Engineer: The site on this target, a CSD domain-containing protein from Rhodospirillales, features a tryptophan on a strand, amid other aromatic rings and basic side chains. The binder is a nanobody, numbered sequentially along its chain.

Target: MSDYQGDGGDVREVRGKIKWFRADKGYGFVTPADGSSDVFLHISALKDAGLQDAPEGSSIHCEVGQGRKGIQVLRIISLDTSTATARPPRRPSMPPRMSDH

Starting nanobody: QVKLQESGGGLVQPGESLTLSCAVSVRISNNYTFGWYRQAPGKQREMVASIILGGLTEYLDSVKGRFTVSRDNTKNTVKLQMNSLKPEDTAIYYCNAGLMSTRDEPDYWGQGTQVTVSS

Folding the sequences together gives this model.
């Protein structure tokens, strides 16, 4: 008889919006529609759903619960980018290129 | 302001190992992302490994299984263990950090450390 390996908490369905997502770093946050605390979104959940990005303002339907490193999006049920906001891309800070050969 | 200082680079033979360390000037917490990037001559800089929330990791496909990123909270460092090194791993390796508070937080970069794997 095998034991169940639980996540350490309940899984909840959540509807909300992408608060922002840093595709260059592979993470972001969801703002739940019910006003509960923002939920961490890692790129691995996007990749599992066949996605590469989660544009800010997109509508998301997902499962949330205890992941390996805390409460996060466990599975994306759907992502609707038609509600995404049009914001300028973030300008990342990068080290100077060095040409010293 | 976060300052990052890499160490541990050097010249090695194929198949050997190196450990890179990145000293971080602020107390390491789960509010920071950390990553290792590399740039070889004539190539674009690429992300090699990242660690988020102290344990969510992602790796470049060509280093998966050979490289391991980790945090050492007691020494306030981020490490990259590089095993089974190949000539294609030759590059300048940069430590990167970012605070997770907003989309627009700037990233911080170290000065880089050279890793050379003889061919």
């Amino acid at each position: 008889m095998s034991d169940y390996q639980g996540d350490g908490g309940d899984v909840r369905e959540v509807r909300g919006k992408i608060k922002w997502f840093r595709a260059d770093k592979g993470y972001g946050f969801v703002t739940p529609a019910d006003g509960s605390s923002d939920v961490f979104l890692h790129i691995s959940a996007l990749k599992d759903a066949g996605l590469q990005d989660a544009p800010e303002g997109s509508s998301i339907h997902c499962e949330v619960g205890q992941g390996r490193k805390g409460i996060q999006v466990l599975r994306i049920i759907s992502l609707d980018t038609s509600t995404a906001t049009a914001r300028p891309p973030r300008r990342p800070s990068m080290p100077p290129r060095m040409s010293d050969h | 302001q976060v300052k990052l200082q890499e160490s541990g680079g050097g010249l090695v033979q194929p198949g050997e190992s190196l450990t890179l360390s990145c000293a971080v000037s602020v107390r390491i917490s789960n509010n920071y992302t950390f990553g290792w990037y590399r740039q070889a001559p004539g190539k674009q800089r690429e992300m090699v490994a990242s660690i988020i929330l102290g344990g969510l990791t992602e790796y470049l496909d060509s280093v998966k299984g050979r490289f391991t990123v980790s945090r050492d909270n007691t020494k306030n460092t981020v490490k990259l263990q590089m095993n089974s090194l190949k000539p294609e791993d030759t590059a300048i390796y940069y430590c990167n950090a970012g605070l997770m508070s907003t989309r627009d937080e700037p990233d911080y970069w170290g000065q880089g450390t050279q890793v050379t794997v003889s061919s």

Analyst: That tryptophan is the target's W20. Every structure and binding outcome here is a computed prediction, with no assay behind it.

Engineer: Suppose someone swaps in L53M, in CDR2. Is that an upgrade for binding?

Analyst: No, it's predicted to be a wash. Leucine rests against the target's F40 and K69, while methionine keeps only F40. The starting design remains the current lead.

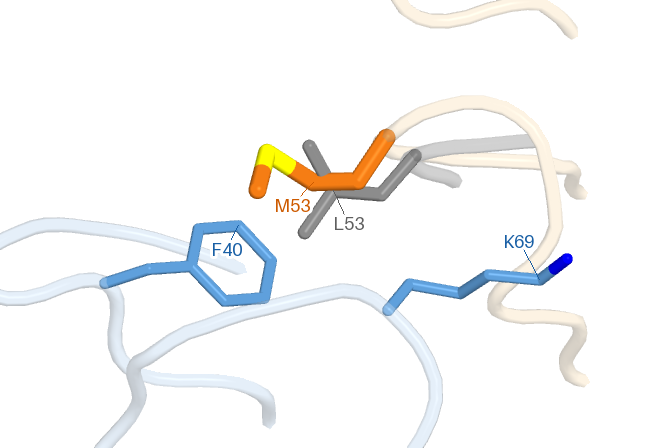
L53M beside the target's F40 and K69, with the old side chain gray, the new one orange and target residues blue. Here and below, any dashes link polar atoms that lie close in one sampled model; the description keeps to bonds found in a majority of the models.

Engineer: Is T102I+D104T+D107S, in CDR3, predicted to bind more strongly?

Analyst: No, it appears far weaker, with no reliable pose. Positions 102 and 104 only graze the target, whereas D107 forms salt bridges with its R22, K25 and R90. Losing that charge is the likeliest cause, though it isn't isolated.

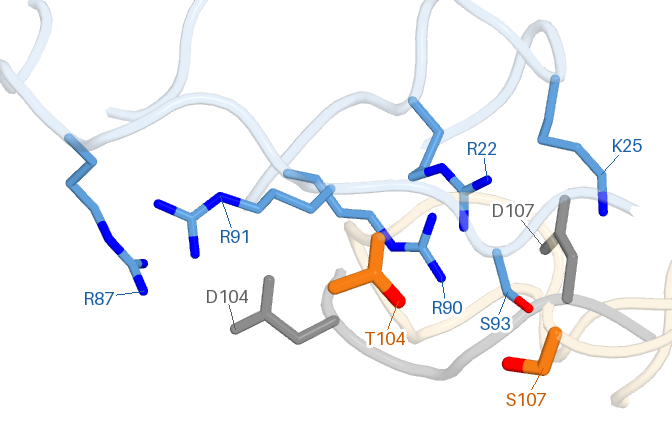
D107S and D104T laid onto the earlier pose, near the target's R22, K25, R87 and R90.

Engineer: Does D104R hold on more tightly?

Analyst: Seemingly not; its modelled grip stays similar. The pose shifts, and the binder's T102 gains backbone hydrogen bonds to the target's K19 and W20, while the binder's R103 loses the target's W20 and E56. Those changes may cancel.

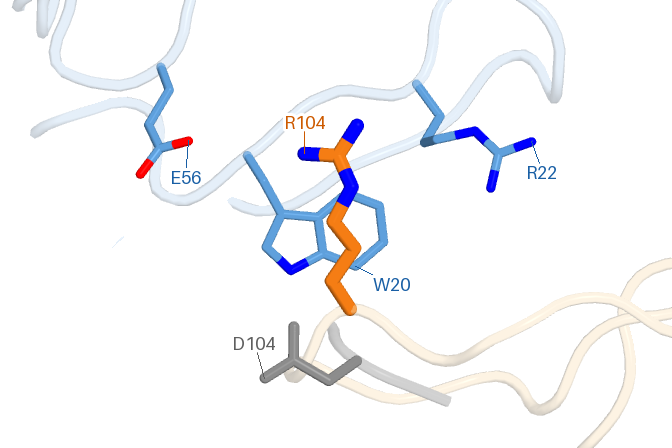
D104R near the target's W20, R22 and E56, with the old binder laid onto the new pose.

Engineer: Would R103A be an upgrade?

Analyst: No, a predicted downgrade, without a trustworthy pose. This CDR3 arginine lies against the target's W20, R22 and R90 and pairs with its E56. Alanine is probably too short to replace that.

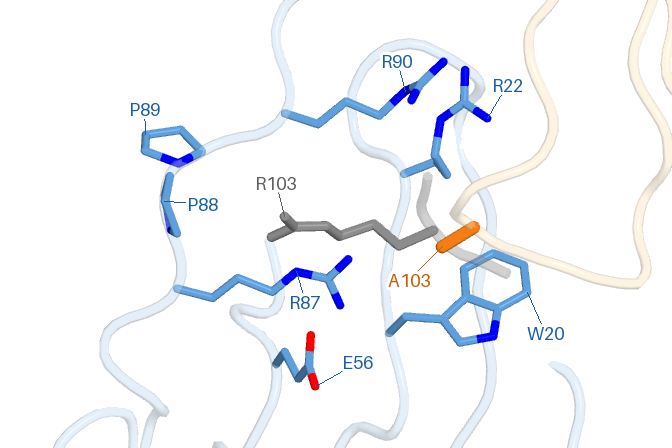
R103A near the target's W20, R22, E56 and R90.

Engineer: Should M100I+T102S bind more strongly?

Analyst: Yes, it's predicted to, and it becomes the current lead. Methionine contacts the target's Y27, F29 and F40. Isoleucine gives up F29 but adds a backbone hydrogen bond to Y27, while the binder's S102 stays marginal. The bond may help, but the mutations can't be separated.

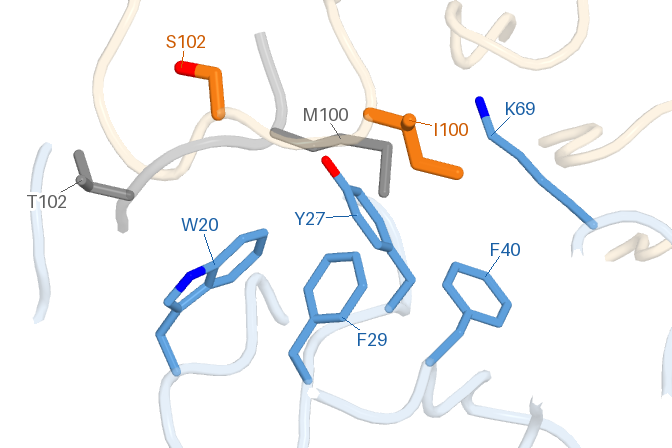
M100I and T102S near the target's W20, Y27, F29 and F40.

Engineer: Does L56F, in CDR2, tighten the hold?

Analyst: In the model, yes, so it's carried forward. Leucine touches the target's F40, H42 and R68; phenylalanine keeps F40 and H42 and trades R68 for K69 and Q72. A broad ring probably fits this aromatic patch better.

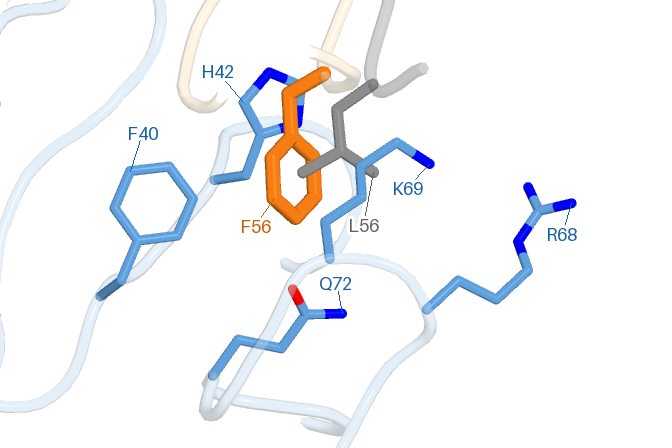
L56F among the target's F40, H42, R68, K69 and Q72.

Engineer: Is N30D+G55V+R103Y an upgrade?

Analyst: Yes, a predicted upgrade, and all three join the current lead. In CDR1, previously idle position 30 gains a salt bridge to the target's K69. Valine adds packing and a backbone hydrogen bond at the target's R68. Tyrosine keeps the target's W20 and packs against its R22, R87 and R90 without arginine's repelling charge. Any of these could contribute.

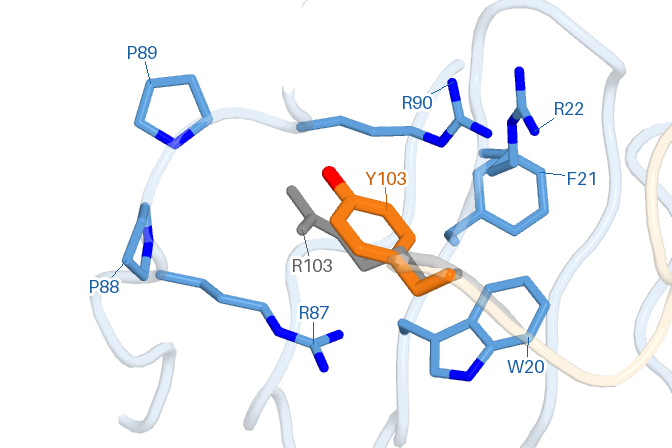
R103Y beside the target's W20, R22, R87 and R90.

Engineer: Is F56R+S102A expected to bind more strongly?

Analyst: No, it appears much weaker. Arginine hydrogen-bonds to the target's H42, S44 and Q72 but abandons F40, while position 102 stays peripheral. Polar bonds may be poor compensation for the ring, though both mutations could matter.

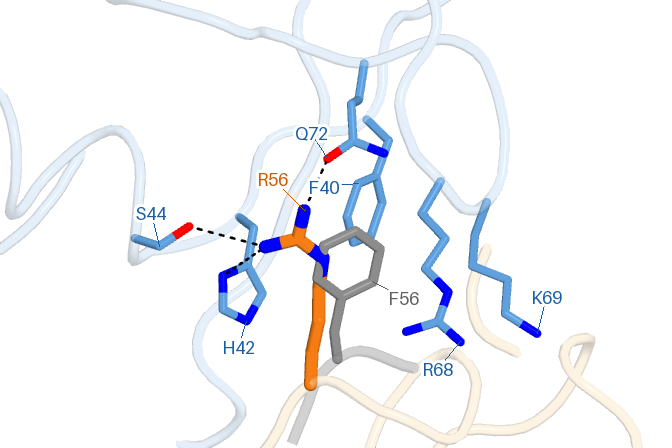
F56R near the target's F40, H42, S44 and Q72.

Engineer: Does T33D+D107N grip more tightly?

Analyst: Seemingly not; the predicted grip loosens greatly. In CDR1, position 33 exchanges a hydrogen bond to the target's K25 for a salt bridge. But asparagine at 107 replaces the bridges to the target's R22, K25 and R90 with hydrogen bonding to K25 alone. Again, suspicion falls on losing D107.

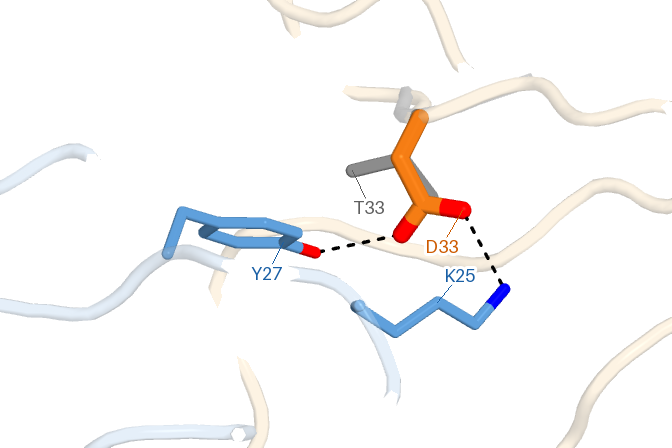
T33D beside the target's K25 and Y27.

Engineer: Suppose I100F goes in. An upgrade?

Analyst: Yes, by prediction, and it becomes the current lead. Phenylalanine retains isoleucine's backbone bond and packing with the target's Y27 and extends to its F29 and F40. A ring plausibly covers this aromatic cluster more fully.

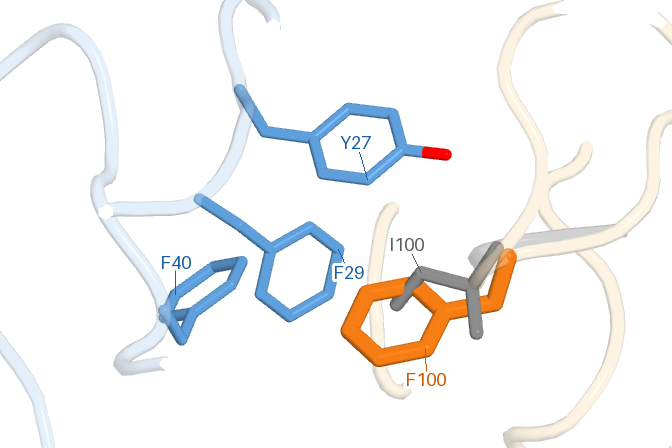
I100F against the target's Y27, F29 and F40.

Engineer: Is D104G predicted to bind more strongly?

Analyst: No, it appears weaker. Both residues merely brush the target's R90, so contacts don't explain it. Since arginine was tolerated here earlier, glycine's flexibility is a better guess than lost charge.

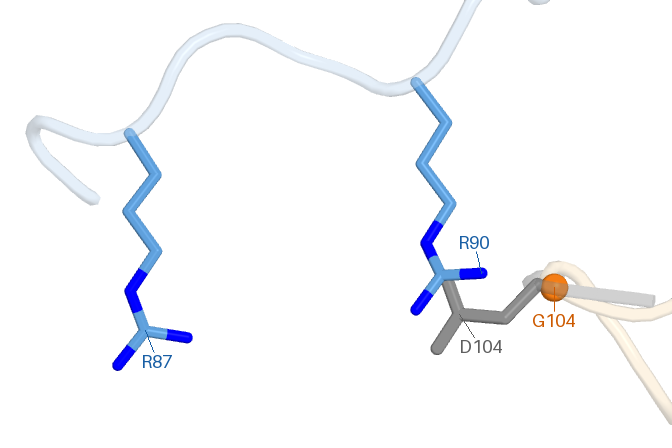
D104G near the target's R87 and R90.

Engineer: Does E105V, in CDR3, hold more tightly?

Analyst: Seemingly not; the computed grip is similar, so the current lead stands. This position hydrogen-bonds to the target's R90 through its backbone, which valine does equally well.

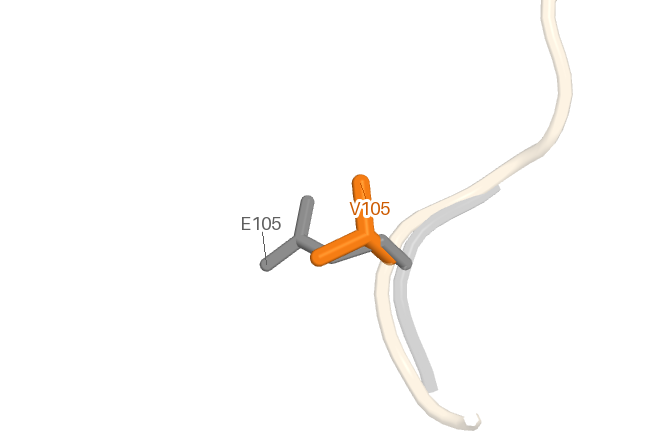
E105V, with no target residue close enough to be drawn.

Engineer: Would E58D, in CDR2, be an upgrade?

Analyst: Yes, a predicted upgrade, and it's kept. The shorter acid retains the target's I43 and the salt bridge to its K47 but leaves H42, while the binder's S50 gains packing on the target's K25. It may let the surfaces settle closer.

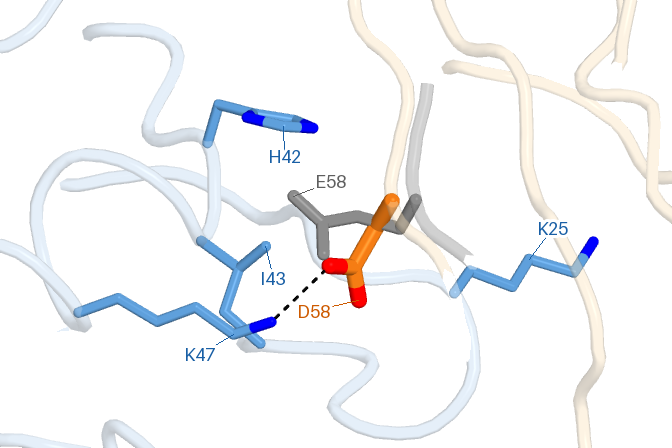
E58D near the target's K25, H42, I43 and K47.

Engineer: Should V55W+F100M+Y103R bind more strongly?

Analyst: No, it's predicted to be far weaker. Tryptophan touches the target's R68 and K69, as valine does. Methionine loses the target's F29 and the backbone bond to Y27, and arginine loses packing on the target's R22. Undoing both CDR3 rings probably hurts, though tryptophan's bulk might too.

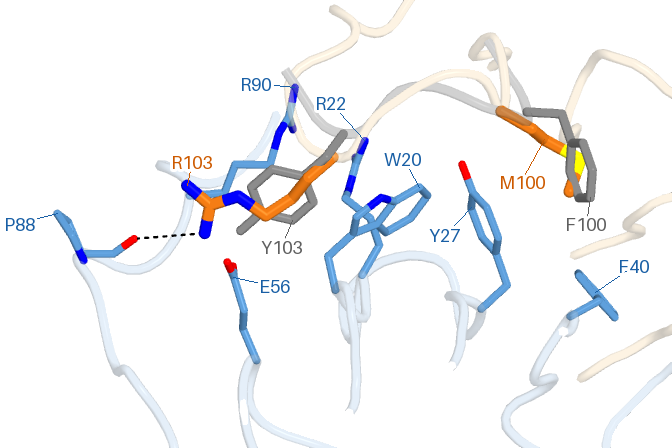
Y103R and F100M near the target's W20, R22, Y27, F40 and R90.

Engineer: Does G98Q, in CDR3, strengthen the hold?

Analyst: Seemingly not; the modelled hold is much looser. Glycine hardly meets the target's K25, whereas glutamine presses on it and hydrogen-bonds to the target's R22. Meanwhile the binder's T33 and S50 lose contacts with K25, and its F100 loses the backbone bond to the target's Y27. That suggests crowding.

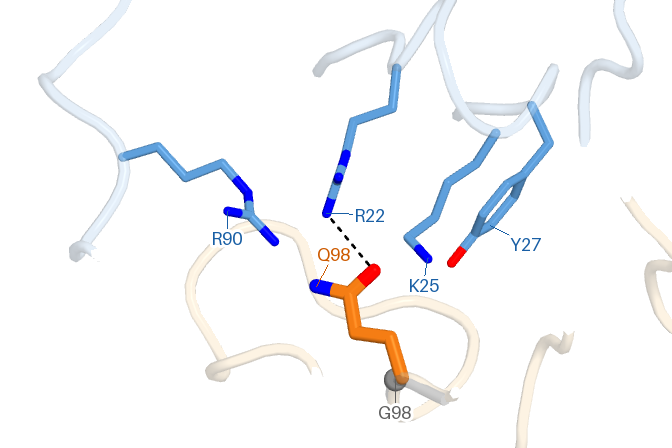
G98Q near the target's R22, K25 and Y27.

Engineer: Is L53F+Y103V+P106V an upgrade?

Analyst: No, a predicted downgrade. Position 53 keeps the target's F40 and K69, and 106 loses only a faint contact. Valine at 103, however, gives up the target's W20, R22 and R90. That echoes alanine there, though it isn't isolated.

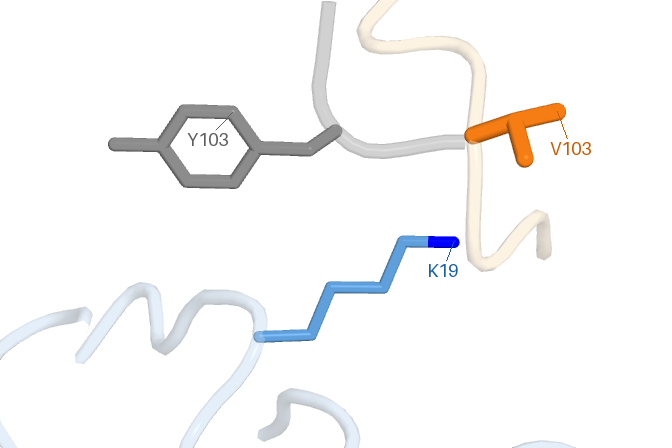
Y103V near the target's K19, with the old binder laid onto the new pose.

Engineer: Is G98L expected to bind more strongly?

Analyst: No, it appears far weaker. Leucine leans on the target's K25, and again the binder's T33 and S50 lose contacts with that lysine. Polar and greasy side chains both fare badly, so space is probably the limit.

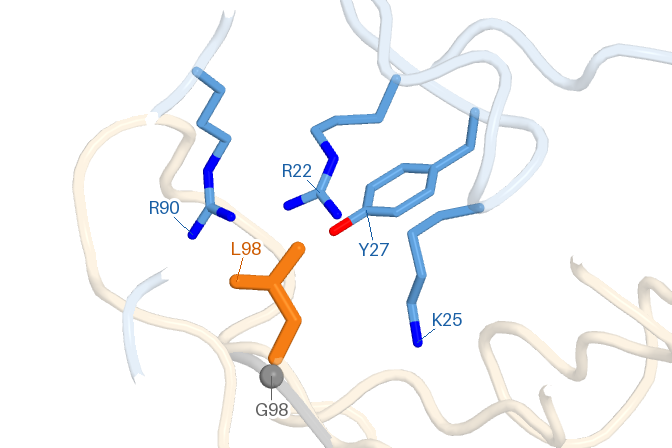
G98L near the target's R22, K25 and Y27.

Engineer: Does F56D+N96T+Y103F hold on more tightly?

Analyst: Seemingly not; predicted binding drops sharply, and no dependable pose emerges. Aspartate removes the ring lying on the target's F40 and H42, a likely culprit. N96, in the binder's CDR3, only skims the target's K25, and position 103 stays aromatic, but neither mutation can be cleared.

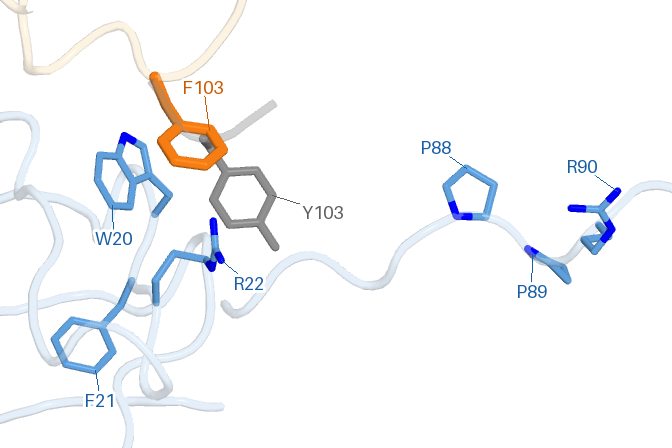
Y103F near the target's W20, R22 and R90.

Engineer: Which design comes out best overall?

Analyst: The current lead, carrying N30D+G55V+L56F+E58D+M100F+T102S+R103Y. It has a confidently modelled interface and is predicted to bind far better than the start.

Final nanobody: QVKLQESGGGLVQPGESLTLSCAVSVRISDNYTFGWYRQAPGKQREMVASIILGVFTDYLDSVKGRFTVSRDNTKNTVKLQMNSLKPEDTAIYYCNAGLFSSYDEPDYWGQGTQVTVSS

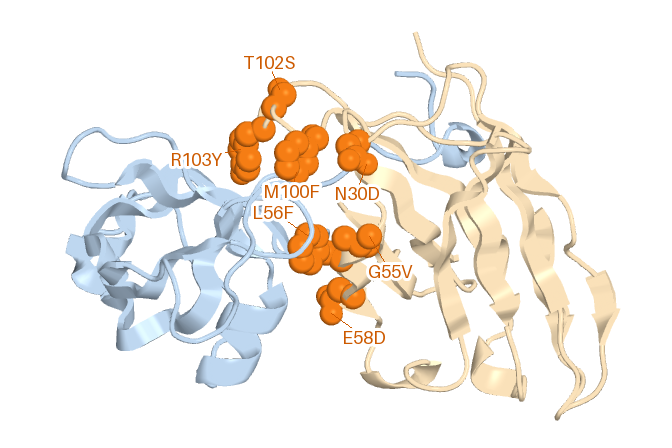
The final complex, with the target pale blue, the binder pale orange and side chains that differ from the start as orange spheres.

Engineer: So what does this target want from a binder?

Analyst: The predictions favor rings on its aromatic face: the binder's F56 against the target's F40 and H42, and F100 against its Y27, F29 and F40. Position 103 seems to need a large side chain, such as tyrosine, beside the target's W20.

Around those, they favor acids facing basic residues: the binder's D58 at the target's K47, and D107 at its R22, K25 and R90. The binder's D30 and V55 suit the target's K69 and R68, though the evidence for these, Y103 and D107 comes from combined mutations.

They favor keeping glycine at binder position 98 and avoiding it at 104. Charge at 56, small residues at 103 and a neutral 107 all accompany weaker predicted binding.